Scientist: The site on this TlpA family protein disulfide reductase mixes tryptophans, prolines and a histidine with several acidic side chains. How does a binder cover the greasy parts while accommodating the charges? I have the target and a 63-residue minibinder.

Target: MTAPAPYYRYVGPWKFKTLFVTSALGLAMLGSGCDRGSHPQEIGKPAPDFTVTDNTSSIHLGAYRGKVVIVNFWWSHCPPCIEELPSLEAFHHEHPEYPILAVNIDEEEHDYRQFVKAHGMDFQTVWDPKESAATKFEVTGWPETFVVDRNGYIRRRFIGATDWTDPEILRYLKTLG

Starting binder: MKRKVLFVARYYGFPVEEYGEDNLDTPENRREFWRRFRDYVLENHPEAYEHVREVMRHYLGPE

Modelled complex:
Amino acid sequence: MTAPAPYYRYVGPWKFKTLFVTSALGLAMLGSGCDRGSHPQEIGKPAPDFTVTDNTSSIHLGAYRGKVVIVNFWWSHCPPCIEELPSLEAFHHEHPEYPILAVNIDEEEHDYRQFVKAHGMDFQTVWDPKESAATKFEVTGWPETFVVDRNGYIRRRFIGATDWTDPEILRYLKTLG
Amino acid sequence: MKRKVLFVARYYGFPVEEYGEDNLDTPENRREFWRRFRDYVLENHPEAYEHVREVMRHYLGPE
Repeated sequence: MTAPAPYYRYVGPWKFKTLFVTSALGLAMLGSGCDRGSHPQEIGKPAPDFTVTDNTSSIHLGAYRGKVVIVNFWWSHCPPCIEELPSLEAFHHEHPEYPILAVNIDEEEHDYRQFVKAHGMDFQTVWDPKESAATKFEVTGWPETFVVDRNGYIRRRFIGATDWTDPEILRYLKTLG
Repeated sequence: MKRKVLFVARYYGFPVEEYGEDNLDTPENRREFWRRFRDYVLENHPEAYEHVREVMRHYLGPE
């Protein structure tokens, strides 16, 4: 009986994502409205410095002291990375005072460059196939994004697709100066 | 390649501990993994099938 009804009623990744988000929402509700160090291992620590250079771009995190920066780790076939990209682009265009430093970990340069071109990505991004920066940041999932304050300290970490047009994010970033 | 394939499978809820512990370094193991993951997606996430198929074709080869 290849029937029938039960598994045809399950929707695709959106319903799975909704269930996953509900679990994360429960944890987020416990911490929403204030940053109480729900991830003490990463929050409050100095961000590891890095310099990643490819044939067209270079990112040196330490050169951004004095600014609140957003360090983003991604790859071109990562489903939640793709999901968050429109809001990340919107944030970049609306709030250039918070530089986005994106670090790509595709193994093949063609995958990275074709994706950047096809999606018109215009915030700063660099190809890091050795994962030199991701290893230093101990990245465990994707997308993984770190908010680094003006003094170089990690203040918040986002794992998974984020809606960067959420006004709570901007409100938080303003508290960091 | 292996981490990214397993990440996509986990993202959709596939029980990679039961199947993805197989070595993905051989064509035979990659085909068997895709067959199992494909059947899972068709059963549990049919709307995602075309996207998942494209991604797995990229990392595992044509199947």

Colleague: All structures and outcomes here are computed, and none is measured. Initially, the binder's first helix lays Lys4, Phe7, Val8 and Tyr11 across a target patch that includes Trp75, Pro79 and Pro80. Its fourth helix gathers Val55, His58 and Tyr59 around target His77. Each candidate is compared with the baseline, the best design so far.

Scientist: What does Y11E do in the first helix?

Colleague: Computed binding goes down sharply. Binder Tyr11 covers target Pro79 and Pro80, whereas glutamate reaches only Pro80, and binder Val8 also loses Pro79 as the pose shifts. A carboxylate is probably a poor cover for proline rings.

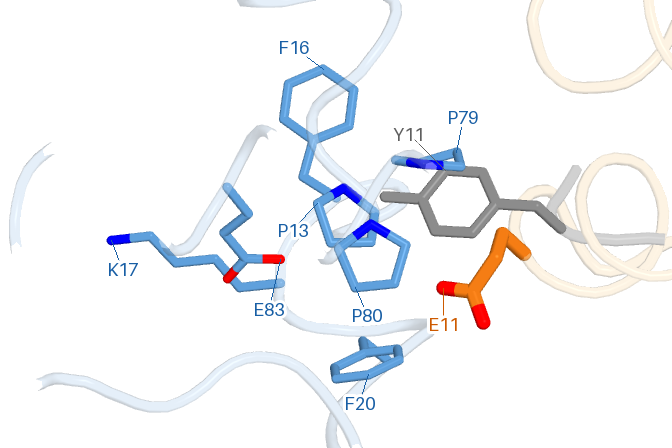
Y11E near target Pro79, Pro80 and Glu83, with the old side chain gray, the new one orange and target residues blue. Dashes in these pictures mark polar contacts in a single prediction; only those that persist from model to model count as bonds in the text.

Scientist: And A48D, V52A and V55I in the fourth helix?

Colleague: That candidate is superior by the score and becomes the baseline. In a shifted pose, the larger Ile55 keeps target His77 and adds Pro79. Binder Asp48 gains contact with target Trp14, while position 52 stays uninvolved. Fuller packing may help, but no single replacement can take the credit.

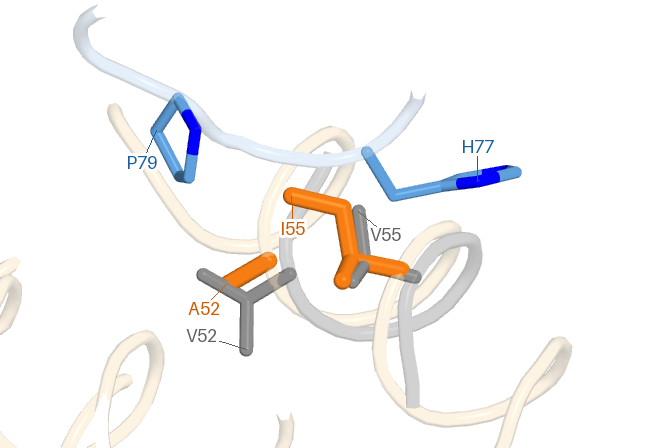
V55I and V52A, with target His77 and Pro79.

Scientist: Building on that, Y11R, E47Q and Y59L?

Colleague: They are predicted to destabilize the complex greatly, and no reliable pose emerges. Baseline Tyr11 covers the target prolines and hydrogen-bonds to Trp14 and Glu83, while Tyr59 lies against target Trp75 and His77. Losing both rings may matter more than changing Glu47, which has no stable contact.

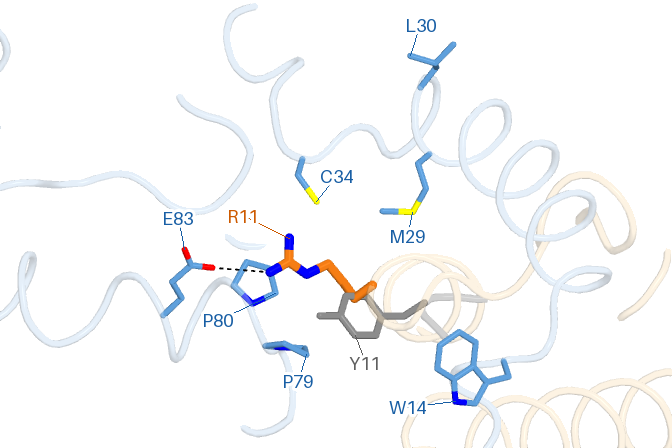
Y11R, with target Trp14, Pro79, Pro80 and Glu83.

Scientist: What about F7I, Y11R and I55Y?

Colleague: Far inferior by the score, with the binder's placement uncertain. Phe7 normally touches target Trp75, Pro80 and Trp142, and both Tyr11 and Ile55 meet target Pro79. Three packing positions change together, so the blame is unresolved.

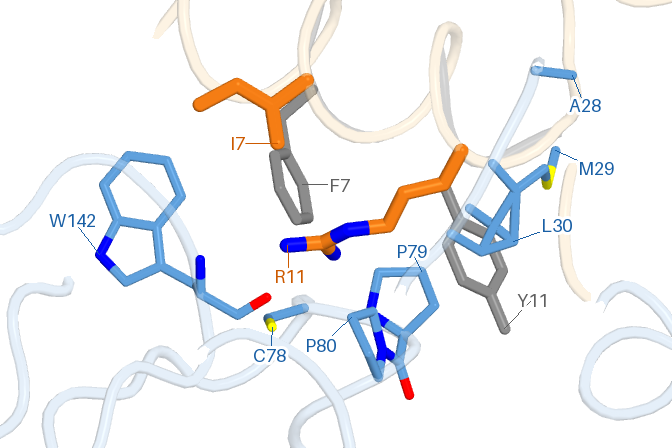
Y11R and F7I, with target Pro79, Pro80 and Trp142.

Scientist: Suppose we take K4E, R10K and Y59R.

Colleague: Computed binding goes down steeply, leaving no trustworthy pose. Binder Lys4 packs against target Trp75 and Ile105, hydrogen-bonds to the Ile105 backbone and pairs with Glu107. Glutamate there could repel that acid. The Tyr59 ring disappears too, while binder Arg10 only grazes target Met29 to begin with.

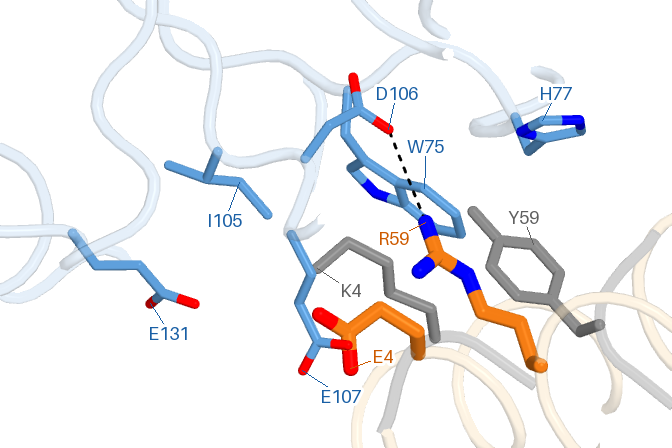
K4E and Y59R, with target Trp75, His77, Ile105 and Glu107.

Scientist: Does P27K, in the third helix, matter?

Colleague: The score is essentially unchanged, so the baseline stays. The pose shifts, but neither residue makes lasting contact with the target.

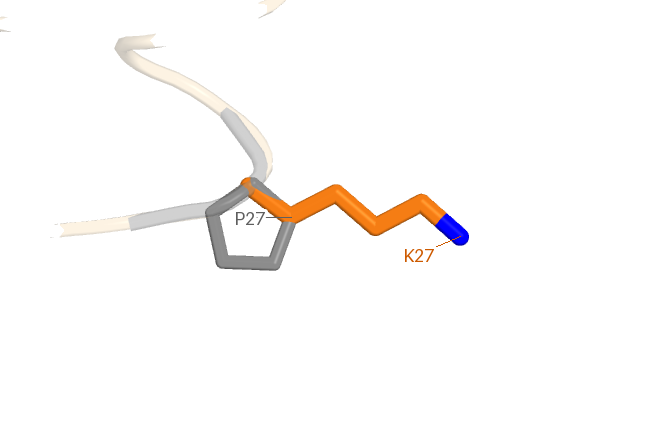
P27K, with no target residue close enough to draw.

Scientist: How about K4E with R10Y and Y11I?

Colleague: The set is predicted to destabilize the complex severely, and no pose is dependable. The charge facing target Glu107 is reversed again, and isoleucine lacks the hydroxyl that Tyr11 offers target Glu83. Either could contribute, and the role of binder Tyr10 is unknown.

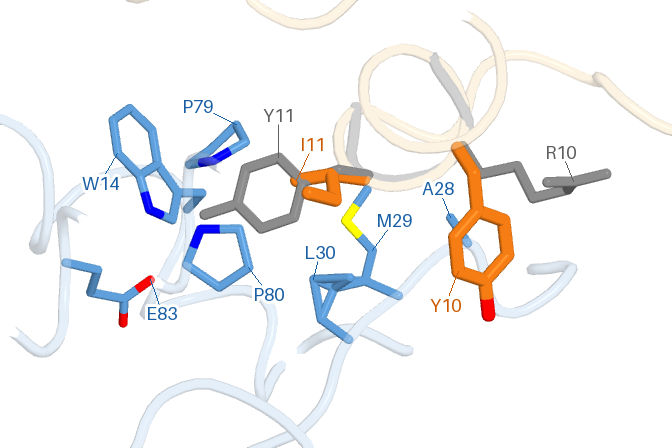
Y11I and R10Y, with target Met29, Pro79, Pro80 and Glu83.

Scientist: And F7I alone?

Colleague: It is inferior by the score. Binder Ile7 keeps target Trp75 and Trp142 but misses Pro80, and Lys4 stops packing against target Glu107 as the pose moves. Being hydrophobic seems insufficient here, since the broad ring spans more of the patch.

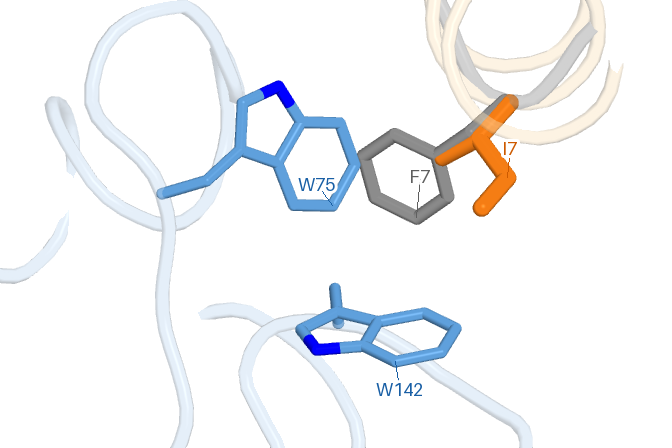
F7I, with target Trp75 and Trp142.

Scientist: What happens with H51L in the fourth helix?

Colleague: Computed binding goes up, and Leu51 joins Asp48, Ala52 and Ile55 in the baseline. Histidine rests on target Tyr10, whereas leucine only brushes target Ile82. The pose adjusts and binder Tyr12 gains contact with target Pro79, so the benefit may be indirect.

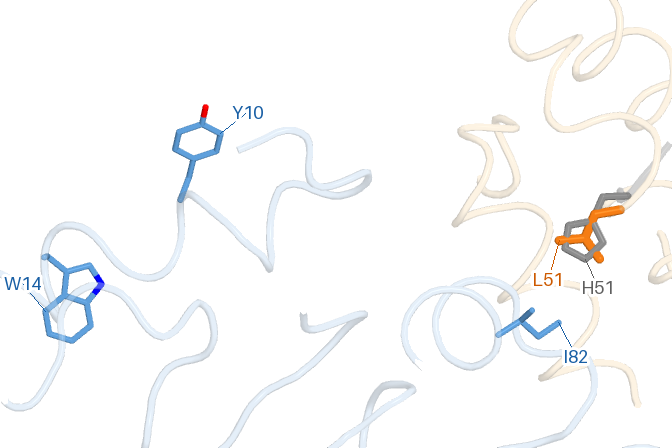
H51L, with target Tyr10, Trp14 and Ile82.

Scientist: From there, M1R, K4F and H58R?

Colleague: By the score, that is far inferior. In a shifted pose, binder Phe4 keeps the packing and adds target Trp142, but forfeits the backbone hydrogen bond and the salt bridge. Binder Arg58 keeps target His77 and turns the hydrogen bond with Asp111 into a salt bridge, while position 1 remains marginal. Losing the lysine's amine is a plausible cause, though it isn't isolated.

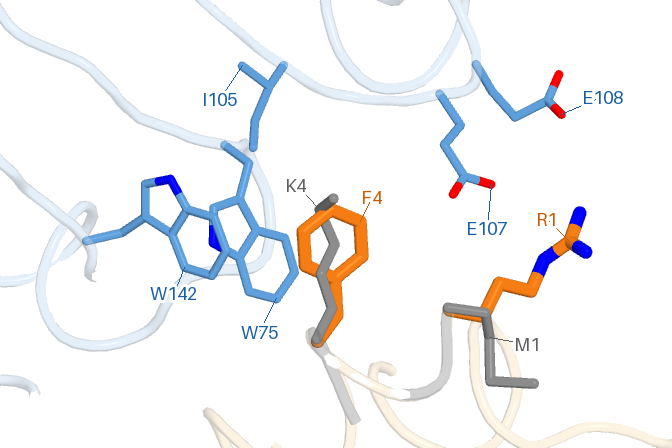
K4F and M1R, with target Trp75, Ile105, Glu107 and Trp142.

Scientist: And W34R, E47S and R57N?

Colleague: Computed binding holds about level, and none is carried forward. Despite some movement in the pose, these binder positions have no persistent target contacts before or after.

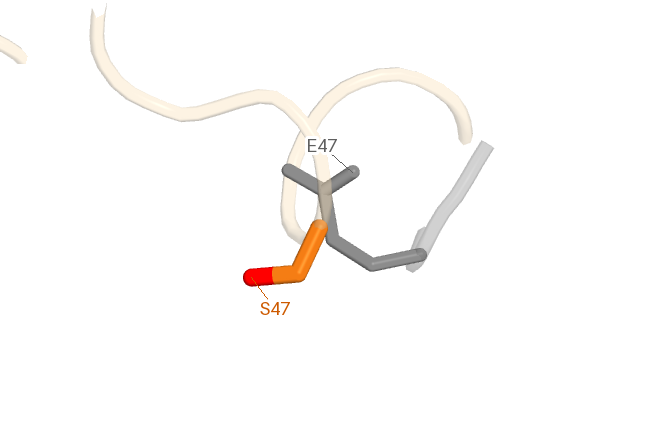
E47S, with no target residue near enough to show.

Scientist: Where do K4R, V8Y and L51Y lead?

Colleague: To a large drop in computed binding, without a credible pose. Binder Val8 fits against target Trp75 and Pro79, where tyrosine might be too bulky. But Lys4 and Leu51 also grow, so crowding at position 8 is only a guess.

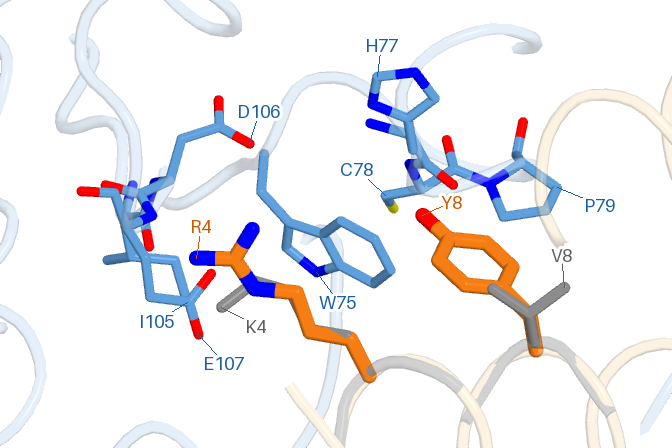
K4R and V8Y, with target Trp75, Pro79, Ile105 and Glu107.

Scientist: What does Y11R do by itself?

Colleague: It is predicted to destabilize the complex greatly. Arginine still touches both target prolines and replaces the hydrogen bond to Glu83 with a salt bridge. However, the pose shifts, separating binder Val8 from target Trp75 and binder Tyr12 from target Pro79. Since both charges fare badly here, the tyrosine ring probably helps seat the whole helix.

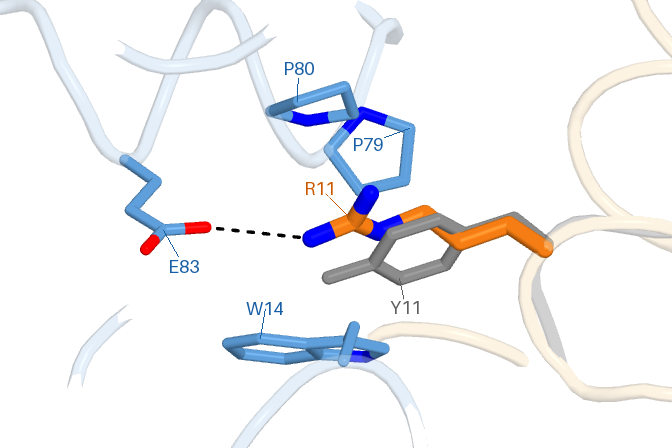
Y11R, with target Trp14, Pro79, Pro80 and Glu83.

Scientist: And Y19L, in a binder loop?

Colleague: The score barely moves, and the baseline stands. Neither side chain engages the target consistently.

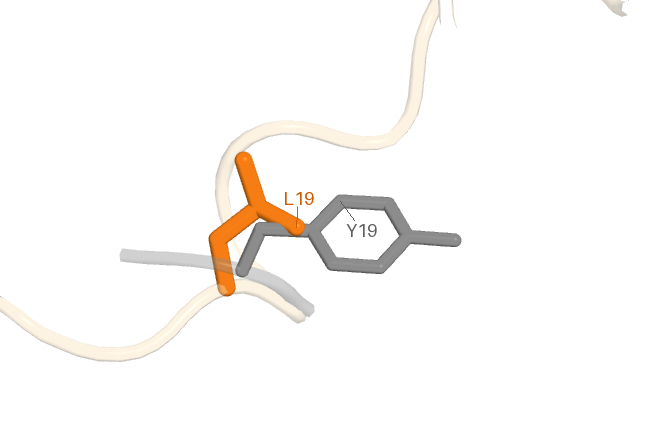
Y19L, with no target residue within drawing range.

Scientist: Consider R3K, F7G and H58W.

Colleague: Computed binding goes down heavily, and the pose is unresolved. Baseline Arg3 pairs with target Glu131 and leans on Trp142, while His58 hydrogen-bonds to target Asp111. Both are altered, and glycine removes the Phe7 ring while probably loosening the helix. Their shares can't be separated.

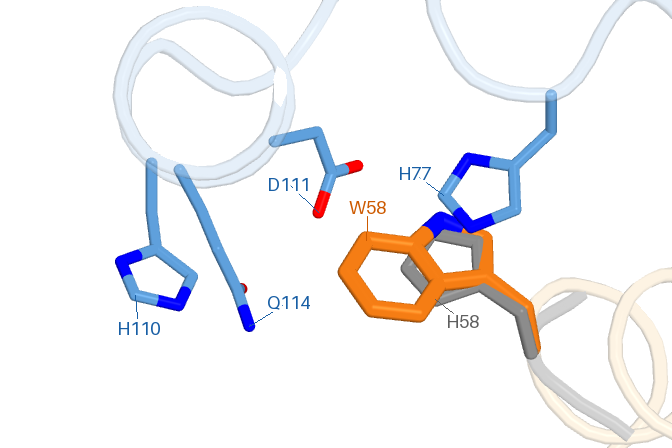
H58W, with target His77, His110, Asp111 and Gln114.

Scientist: What of K4R, F7V and Y11L?

Colleague: That candidate is much inferior by the score. Binder Val7 retains only target Trp75, and Leu11 only Pro80. Arg4 keeps the backbone hydrogen bond but pairs with target Glu131 instead of Glu107. As the pose shifts, binder Val8 and Tyr59 stop packing on target Trp75, although Tyr59 gains a hydrogen bond to it. Thinner coverage of the patch likely contributes.

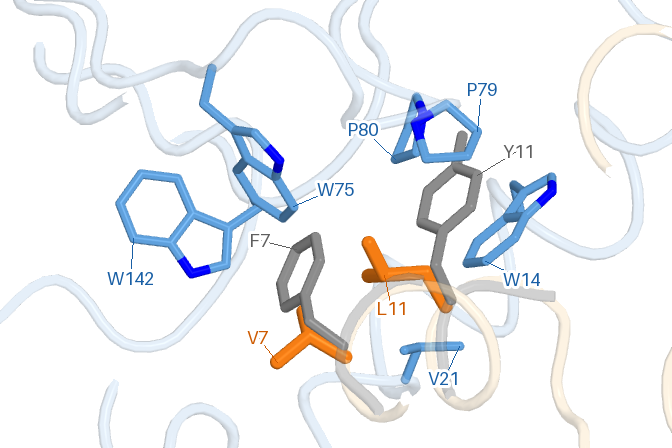
Y11L and F7V, with target Trp75, Pro79, Pro80 and Trp142.

Scientist: And F7A, V8M and Y11V?

Colleague: Together they are predicted to destabilize the complex strongly. The binder sits differently, with Ala7 touching only target Trp142, Met8 moving to Pro80, and Val11 leaving the prolines for Ile159. Without the two rings, the helix seems to lose its register.

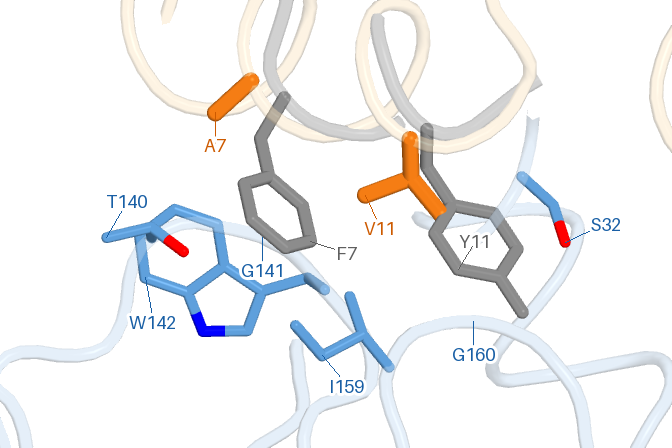
Y11V and F7A, with target Trp142 and Ile159.

Scientist: How does K4Y fare?

Colleague: Computed binding goes down. Binder Tyr4 preserves the packing on target Trp75, Ile105 and Glu107, and even the backbone hydrogen bond. Only the salt bridge is missing, which suggests that the positive charge matters.

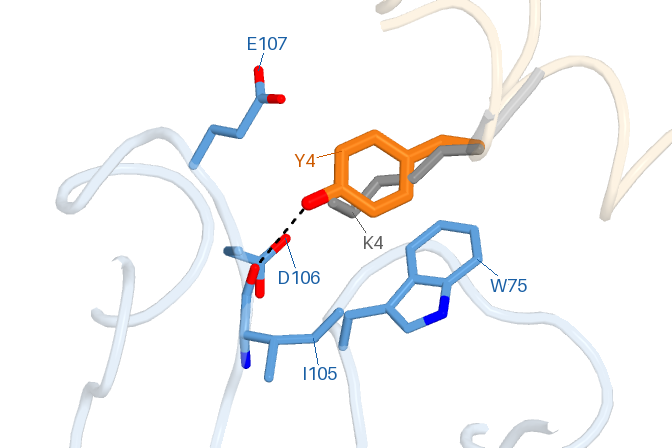
K4Y, with target Trp75, Ile105 and Glu107.

Scientist: And F7E?

Colleague: It is inferior by the score. The pose moves, and glutamate keeps target Trp142 but loses Trp75 and Pro80. As with isoleucine, incomplete coverage is a likely reason, perhaps compounded by placing a charge against a nonpolar surface.

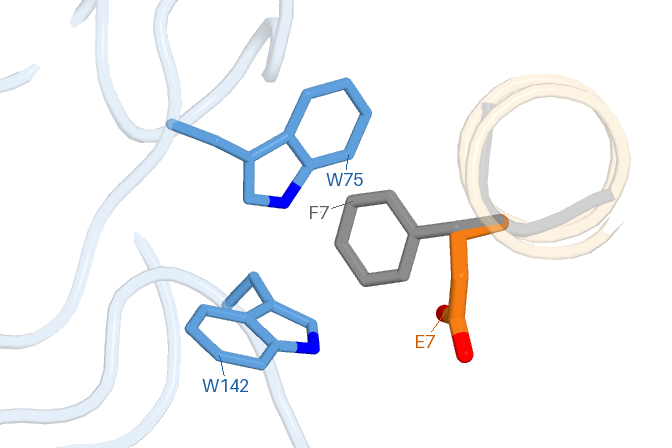
F7E, with target Trp75 and Trp142.

Scientist: So which design is best overall?

Colleague: The one carrying A48D, H51L, V52A and V55I. It is far superior to the start by the score, and its interface is confidently predicted.

Final binder: MKRKVLFVARYYGFPVEEYGEDNLDTPENRREFWRRFRDYVLENHPEDYELAREIMRHYLGPE

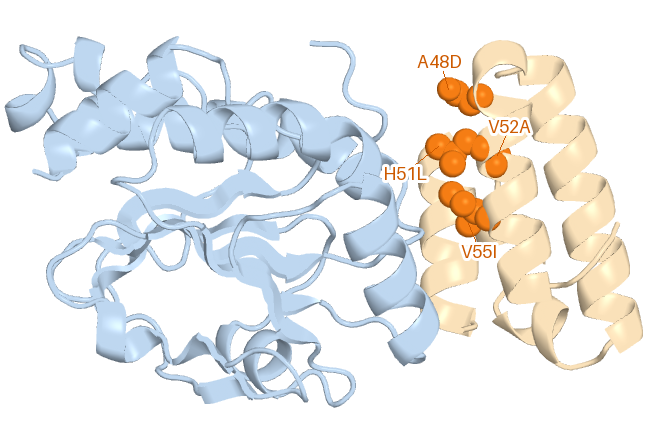
The final complex, with the target pale blue, the binder pale orange and side chains that differ from the start as orange spheres.

Scientist: What does this target want from a binder?

Colleague: The predictions favor a first helix with Phe7 spanning target Trp75, Pro80 and Trp142, Tyr11 covering the prolines and hydrogen-bonding to Glu83, and Lys4 pairing with Glu107. Single replacements support all three. Binder Arg3 by target Glu131, a compact Val8 and Tyr12 on target Pro79 complete that face, on less direct evidence.

In the fourth helix, they favor leucine at 51, with Ile55, His58 and Tyr59 around target His77, though those three are never changed singly. Avoid shrinking or charging the rings at binder positions 7 and 11, removing the positive charge at 4, or trading broad packing for an extra salt bridge.